Q: The target is the protein component of ribonuclease P, from the Bacteroidota/Chlorobiota group.

Target sequence: MSQKLPKSEILRSKKIIQELFQASSSFLYLYPLQIRWISGKAGNSESNTFPQVLFVVPKKKFKKAVLRNLLRRRLKEVYRKNKASFAEKLFQMQYLAIIYIAKEPLSYQEIEKSFCTLLSKETEPKKSE

Starting minibinder: QEVKLTKEEKAEIIKDMADDVYEENGNEEVYNLFQNLASSAMNKGLSRSQVIKKAFAKLEKLNGKTADIFFEGLLDIIISFDELKHKKLKAAQ

In silico complex, binder last:
Amino acid sequence: MSQKLPKSEILRSKKIIQELFQASSSFLYLYPLQIRWISGKAGNSESNTFPQVLFVVPKKKFKKAVLRNLLRRRLKEVYRKNKASFAEKLFQMQYLAIIYIAKEPLSYQEIEKSFCTLLSKETEPKKSE
Amino acid sequence: QEVKLTKEEKAEIIKDMADDVYEENGNEEVYNLFQNLASSAMNKGLSRSQVIKKAFAKLEKLNGKTADIFFEGLLDIIISFDELKHKKLKAAQ
Repeated sequence: MSQKLPKSEILRSKKIIQELFQASSSFLYLYPLQIRWISGKAGNSESNTFPQVLFVVPKKKFKKAVLRNLLRRRLKEVYRKNKASFAEKLFQMQYLAIIYIAKEPLSYQEIEKSFCTLLSKETEPKKSE
Repeated sequence: QEVKLTKEEKAEIIKDMADDVYEENGNEEVYNLFQNLASSAMNKGLSRSQVIKKAFAKLEKLNGKTADIFFEGLLDIIISFDELKHKKLKAAQ
């Protein structure tokens, strides 16, 4: 059976999404992806909980909804297949957005390479203030 | 040091999205919402954060397809702001 994302991991709250996009200091770029996240203060505690995640494919770059849906499904599949390998890093996040920023539709393998490299980077939580 | 978008750059990005929405959906309500947001950003010199806050406040009052179309365009605008900022940062080395 495929590994589907549980409903508890789907980010839908517009209020939280607003905060996610206003927190400019917690994002990384690696073509074809950008990721944004909000760290939980207790996110690296005993809970060991995957973040709620949002997948974004911009309309400006892909006018056809069919293509945007295809790319969104590729992002979801890359995340589902690899999330366990990066659990330690992901448990430090409460909310995550994965954003497609390339102008052309890249393959699953190209997207996966970028995703895994991004999640392999050393990331320190911001000091509270 | 820190590179910020001008009010002209922010307004232009918002106006482009208004056009993109109209071209795809023909939704005059969303088109007008983005045009008004662009005018506010220009006339009041709104920061990125102020644009986002204002736009999400408008989103809270929308329903159905109009809300979905506006939300998708809004995320696109924010991503475009950040991509342009990134591009300017690389150019300013």

A: Every effect on binding described here comes from structure prediction, with neither structures nor outcomes measured in a laboratory.

Q: The first round combines I52N in the binder's third helix with E72Q in its fourth. What happens?

A: Predicted affinity is far lower. In the starting design, Ile52 rests against target Gln22, while Glu72 forms salt bridges with target Lys59 and Arg68. With a nonpolar side chain and a negative charge both removed, the binder has no reliably modelled placement, and the swaps cannot be judged separately. The start remains the reference, the design to beat.

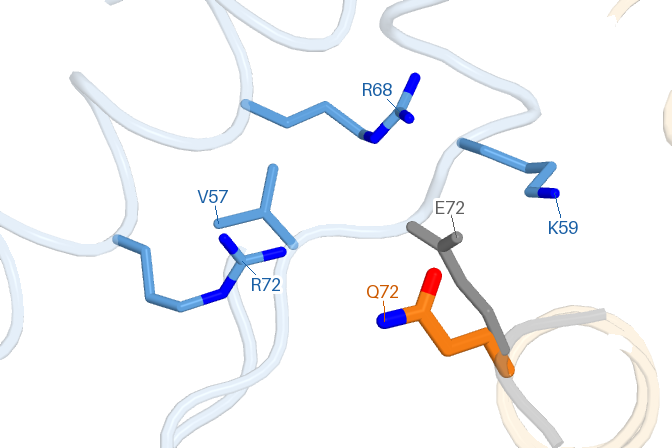
E72Q is shown near target Lys59, Arg68 and Arg72, with the old side chain gray, the new one orange and target residues blue. Throughout, dashed lines are the polar contacts of just the one model drawn; a bond that most other predictions lack is treated as absent in the text.

Q: What about I52A alone?

A: It is predicted to be harmful. Alanine loses isoleucine's contact with target Gln22, and binder Phe56, a helical turn away, parts from target Ile17. The larger branched side chain probably helps seat this helix.

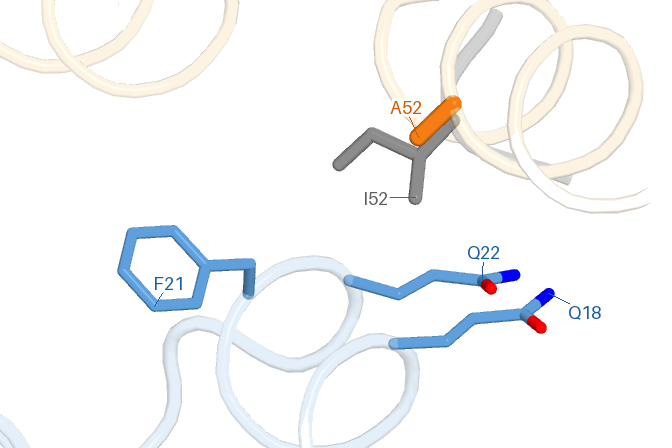
I52A is shown with target Gln18, Phe21 and Gln22.

Q: How does H86R, late in the fourth helix, fare?

A: Computed binding stays about level. Histidine only grazes target Tyr29, whereas arginine lies against it and makes a hydrogen bond. The added contact brings no evident benefit, so the reference keeps His86.

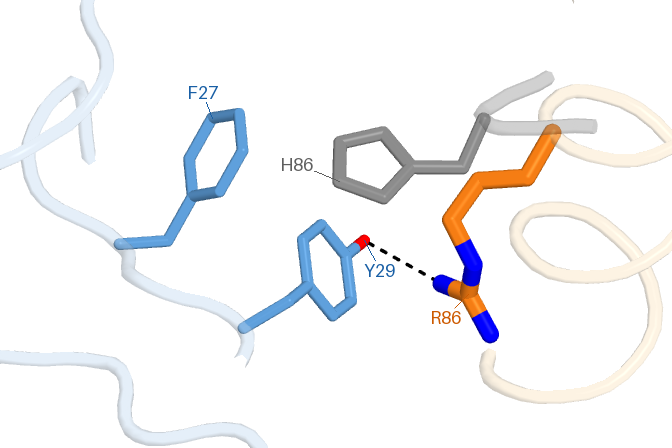
H86R is shown with target Phe27 and Tyr29.

Q: And F71L, earlier in that helix?

A: That gives a large predicted gain and becomes the reference. Phenylalanine touches target Lys14 and Ile17. Leucine keeps only Ile17, but binder Leu75 now reaches that residue too. A smaller, more flexible hydrophobic side chain may let the helix settle more snugly around the target's isoleucine.

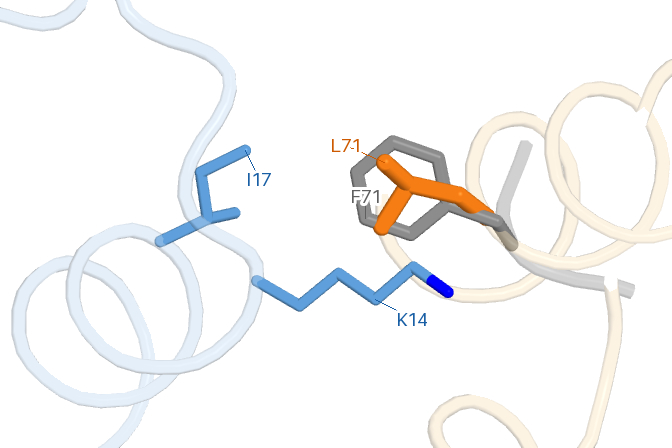
F71L is shown with target Lys14 and Ile17.

Q: What does F56Y do in the third helix?

A: Computed binding goes down sharply. Phe56 lies against target Ile17 and Gln18, and tyrosine retains only Gln18. Binder Asp68 and Leu71 pick up target Lys14, but binder Ser49 loses its backbone hydrogen bond to target Gln22, and binder Asp76 stops resting against target Lys60. The extra hydroxyl may be hard to accommodate beside a nonpolar patch, shifting the binder.

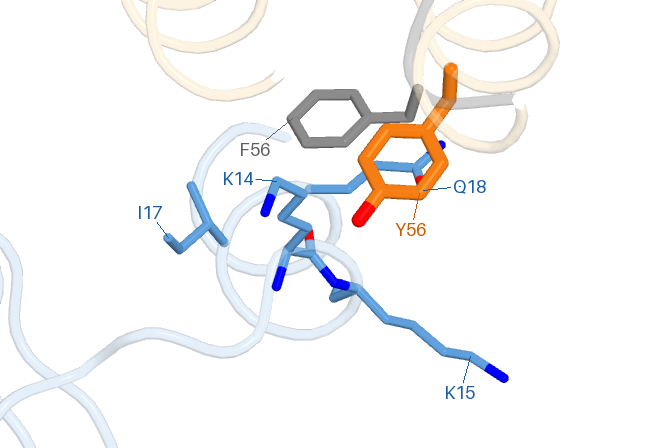
F56Y is shown with target Lys14, Lys15, Ile17 and Gln18.

Q: Suppose the binder's Glu72 is shortened, with E72D?

A: The swap is predicted to be harmless, though no improvement, and Glu72 stays. Aspartate keeps the charge but fails to hold the salt bridges to target Lys59 and Arg68, and binder Asp76 no longer lies against target Lys60. Those bridges appear dispensable here, perhaps because exposed charges are also well satisfied by water.

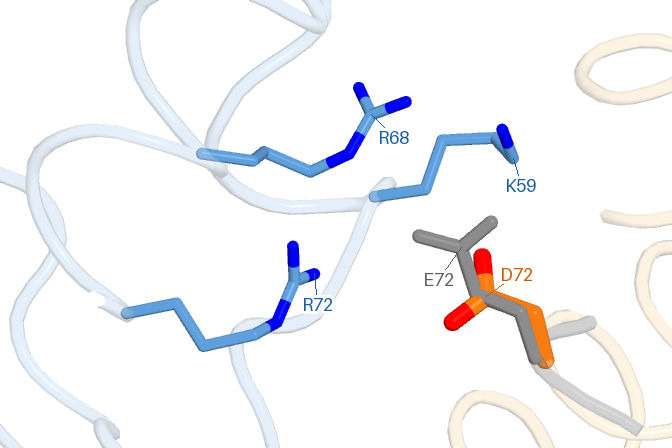
E72D is shown with target Lys59, Arg68 and Arg72.

Q: What comes of L59E in the third helix?

A: A large predicted loss. Leu59 nestles against target Lys14 and hydrogen-bonds to it through its own backbone. Glutamate keeps the touch and adds a salt bridge, but the backbone bond goes. Binder Leu71 moves from target Ile17 to Lys14, and binder Asp76 slips off target Lys60. The charge pair apparently cannot make up for the fit leucine provides.

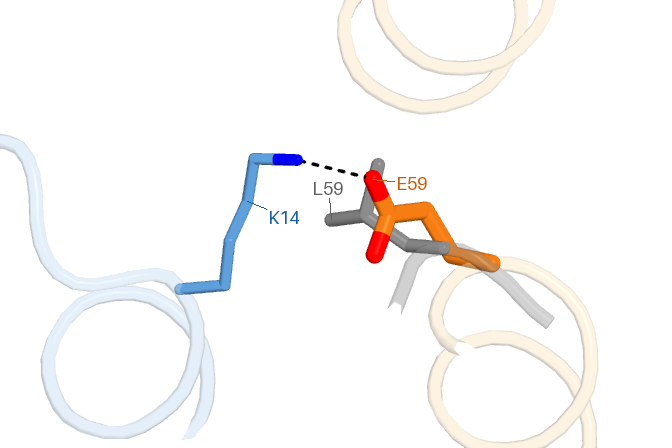
L59E is shown with target Lys14.

Q: How about E24Q in the first helix together with S49W in the third?

A: Predicted affinity falls a long way. Gln24 touches target Lys59 but lacks glutamate's salt bridges to Lys59 and Arg68. Trp49 gives up serine's hydrogen bonds to target Gln22, instead spreading over Gln22, Ala23, Ser128 and Glu129 and bonding to the Glu129 backbone. Binder Arg48 also turns to Glu129, abandoning the backbone of target Phe21 and Gln22. Contacts with the target's possibly mobile tail may be poor substitutes, though either swap could be responsible.

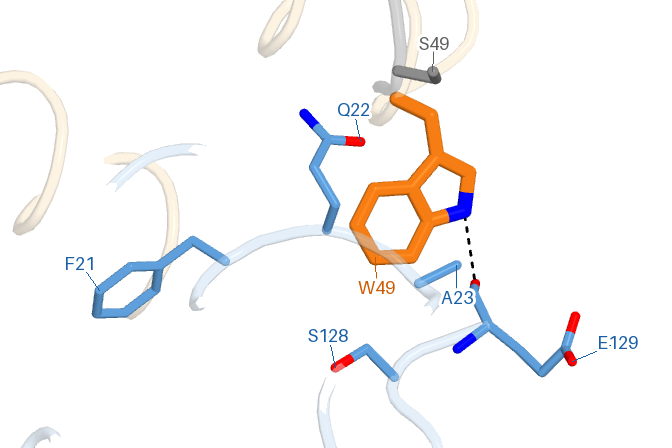
S49W is shown with target Phe21, Gln22, Ala23, Ser128 and Glu129.

Q: The next round pairs R48D in the third helix with S80N in the fourth. What is the result?

A: The pair is predicted to be very harmful. Arg48 hydrogen-bonds to the backbone of target Phe21 and Gln22, despite sitting near the like charge of target Arg36. Aspartate makes no lasting contact, and binder Ile79 loses target Phe21. Position 80 only brushes target Lys60 with either side chain, so suspicion falls on R48D, although this round does not isolate it.

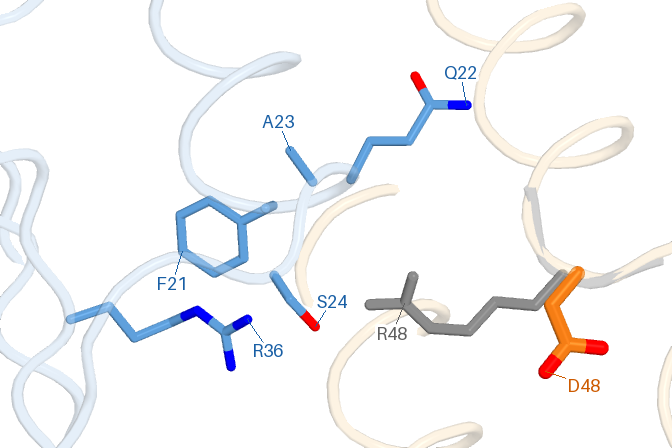
R48D is shown with target Phe21, Gln22, Ser24 and Arg36.

Q: What about N25A in the first helix with D76S in the fourth?

A: Computed binding goes up, and both swaps enter the reference. Ala25 gives up asparagine's faint touch on target Lys59. Ser76, like aspartate, hydrogen-bonds to the backbone of target Lys59 and Lys60 and sits against Pro58 and Lys59. Binder Val21 gains target Lys59, binder Leu75 gains target Val56, and binder Glu24 bonds to the backbone of target Ala65. Salt bridges from binder Asp16 to target Lys60 and binder Glu72 to target Lys59 disappear. A closer fit may outweigh them, but neither swap can take the credit alone.

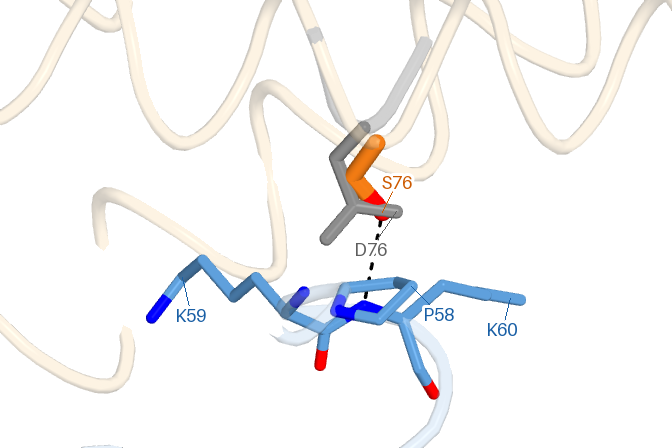
D76S is shown with target Pro58, Lys59 and Lys60.

Q: And N63E, in the loop after the third helix?

A: It is predicted to be helpful and is carried forward. Neither side chain holds a contact with the target, so contacts do not explain the result. Long-range attraction to this lysine- and arginine-rich target is one possibility.

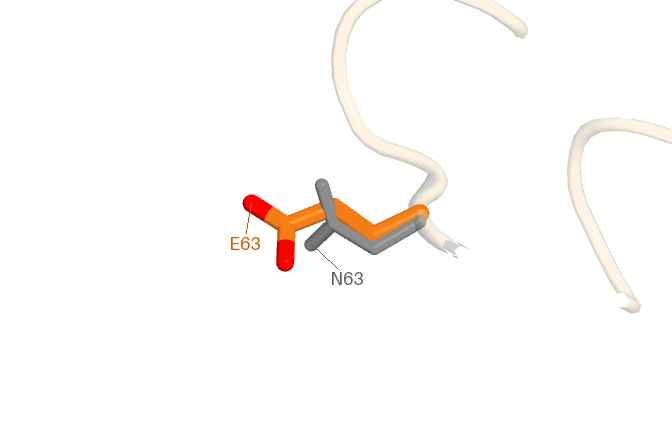
N63E is shown with no target residue close enough to draw.

Q: What happens with M17W in the first helix plus R48D?

A: The predicted loss is large. In the reference, Met17 lies along target Lys59 and Lys60, and Arg48 bonds to the target's backbone. The variant cannot be placed on the target with confidence, so its contacts are unknown. Tryptophan's bulk, the missing arginine or both could be the cause.

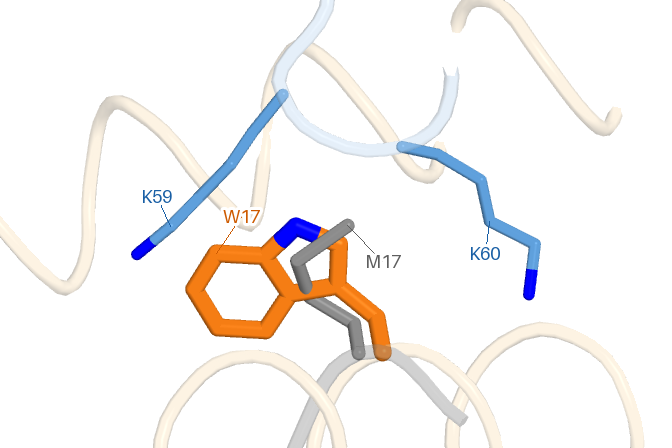
M17W is shown with target Lys59 and Lys60.

Q: How do R48N and I52Y, both in the third helix, fare together?

A: Computed binding drops steeply. Asn48 loses arginine's bonds to the target backbone, and Tyr52 merely skims target Phe21 where isoleucine rested on Gln22. Binder Ser49 loses its backbone bond to target Gln22, binder Met17 leaves target Lys60, and binder Glu24 releases target Ala65. The disturbance seems to spread across the interface, and each swap's share is unclear.

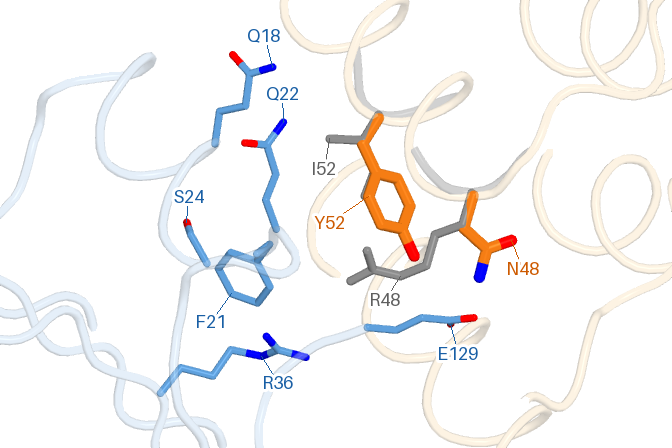
R48N and I52Y are shown with target Gln18, Phe21, Gln22 and Arg36.

Q: What does L89A do, near the binder's C-terminus?

A: Predicted affinity is essentially unchanged. Neither leucine nor alanine engages the target, which probably explains the tolerance. The reference keeps Leu89.

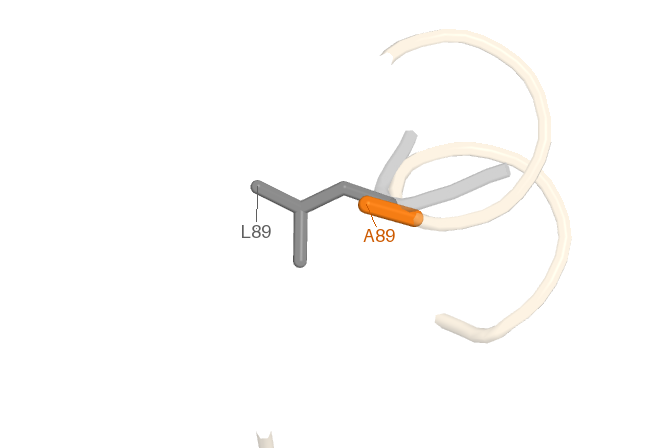
L89A is shown with no target residue near enough to appear.

Q: And R48K with E83L in the fourth helix?

A: Together they are predicted to be strongly harmful. Lys48 remains near the positive target Arg36 without making arginine's backbone bonds. Leu83 trades a salt bridge with target Lys61 for contact with target Ile101, and binder Ser76 loses its bond to the backbone of target Lys60. Positive charge alone does not preserve Arg48's contacts, though E83L may also contribute to the loss.

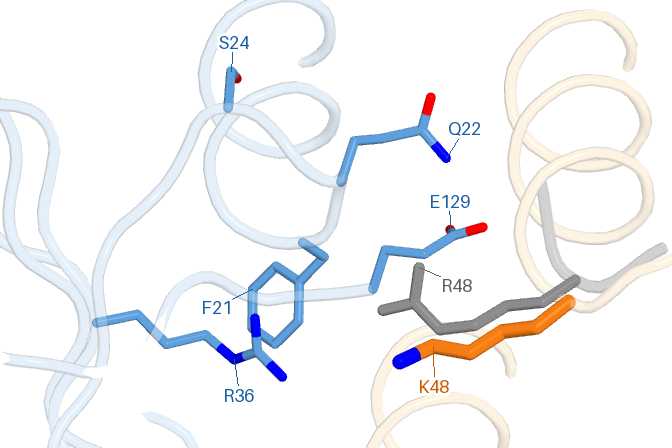
R48K is shown with target Phe21, Gln22 and Arg36.

Q: What about R48E by itself?

A: Predicted affinity is lower. Glutamate might be expected to suit target Arg36, yet it finds no stable partner. The bonds to the backbone of target Phe21 and Gln22 vanish, as does binder Ile79's contact with Phe21. This isolates position 48 and suggests that arginine's long reach and hydrogen-bond donors are worth the nearby repulsion, consistent with aspartate, asparagine and lysine also failing to supply those bonds.

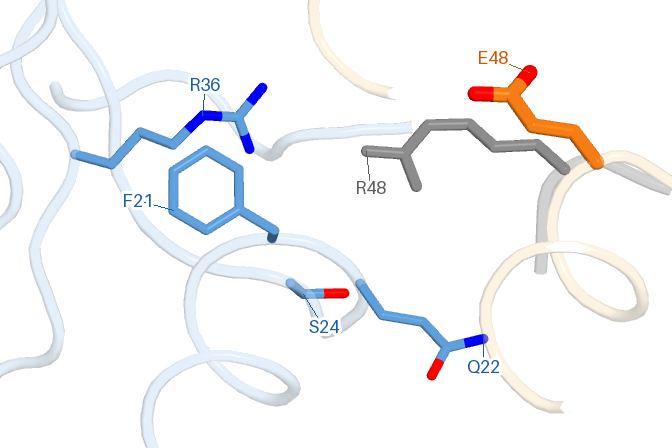
R48E is shown with target Phe21, Gln22, Ser24 and Arg36.

Q: How does M17Y turn out?

A: Computed binding goes down. Methionine spans target Lys59 and Lys60, while tyrosine keeps only Lys60. Binder Glu72 gains contact with target Lys59, but binder Ser76 loses its own, along with its bond to the Lys60 backbone. Binder Leu59's backbone bond to target Lys14 also goes. A flexible chain probably fits these lysines better than a rigid ring, which would agree with the M17W round.

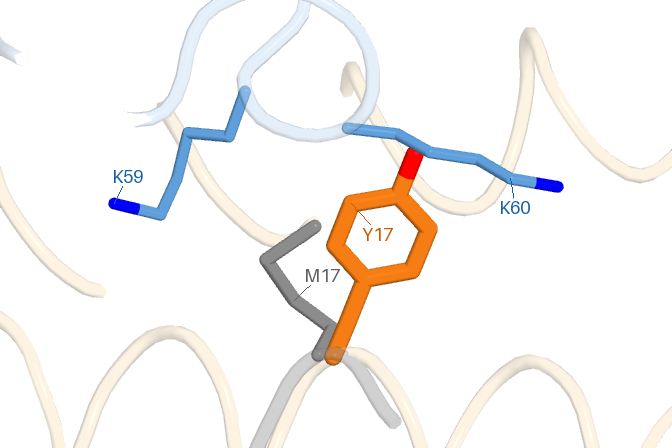
M17Y is shown with target Lys59 and Lys60.

Q: What is the effect of F56W?

A: It brings a large predicted loss. Tryptophan keeps phenylalanine's contacts with target Lys14, Ile17 and Gln18 and adds a hydrogen bond to the Lys14 backbone. However, binder Leu59 and Leu62 lose their backbone bonds to Lys14, and binder Leu71 loses target Ile17. As with tyrosine, a larger and more polar ring seems to unsettle the surrounding fit.

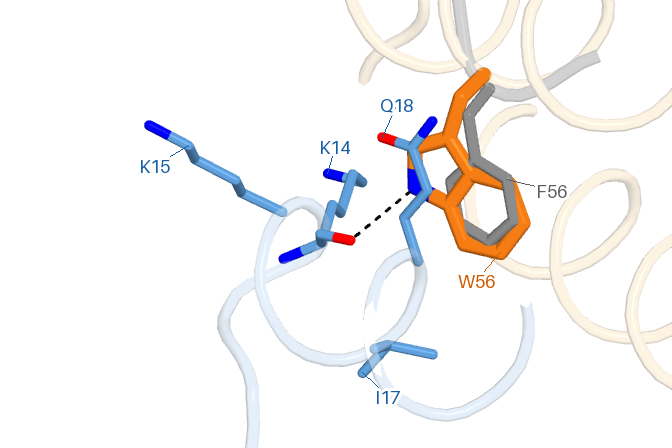
F56W is shown with target Lys14, Lys15, Ile17 and Gln18.

Q: Which design is best overall?

A: The reference carrying N25A, N63E, F71L and D76S. Its interface is confidently modelled, and its predicted affinity is far higher than the start's.

Final sequence: QEVKLTKEEKAEIIKDMADDVYEEAGNEEVYNLFQNLASSAMNKGLSRSQVIKKAFAKLEKLEGKTADIFLEGLLSIIISFDELKHKKLKAAQ

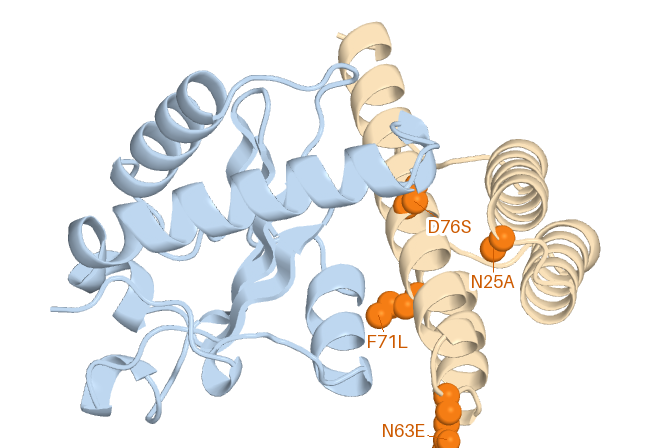
The final complex is shown with the target pale blue, the binder pale orange and side chains that differ from the start as orange spheres.

Q: What does this target want from a binder?

A: The predictions favor closely fitted nonpolar side chains along the target helix from Lys14 to Gln22. On the binder, that means isoleucine at 52, phenylalanine at 56, and leucine at 59 and 71. Binder Leu75, Ile78 and Ile79 cover target Phe21, though they are never varied.

They also favor hydrogen bonds to the target's backbone: from binder Arg48 at Phe21 and Gln22, and from a small polar residue at binder position 76 at Lys59 and Lys60, with flexible Met17 alongside. Serine at 76 is favored in combination with Ala25. Binder Ser49 bonds to target Gln22, while binder Asp20, Glu24, Asp82 and Glu83 meet the target's positive charges, although their individual worth is untested. Glutamate is preferred at binder position 63 without any direct contact, and positions 72, 86 and 89 each tolerate a swap.

The predictions argue against larger rings at binder position 56, aromatics at 17, shrinking Ile52 and replacing Arg48. Even on such a positive target, they disfavor giving up a snug fit or a backbone hydrogen bond for the prospect of a salt bridge.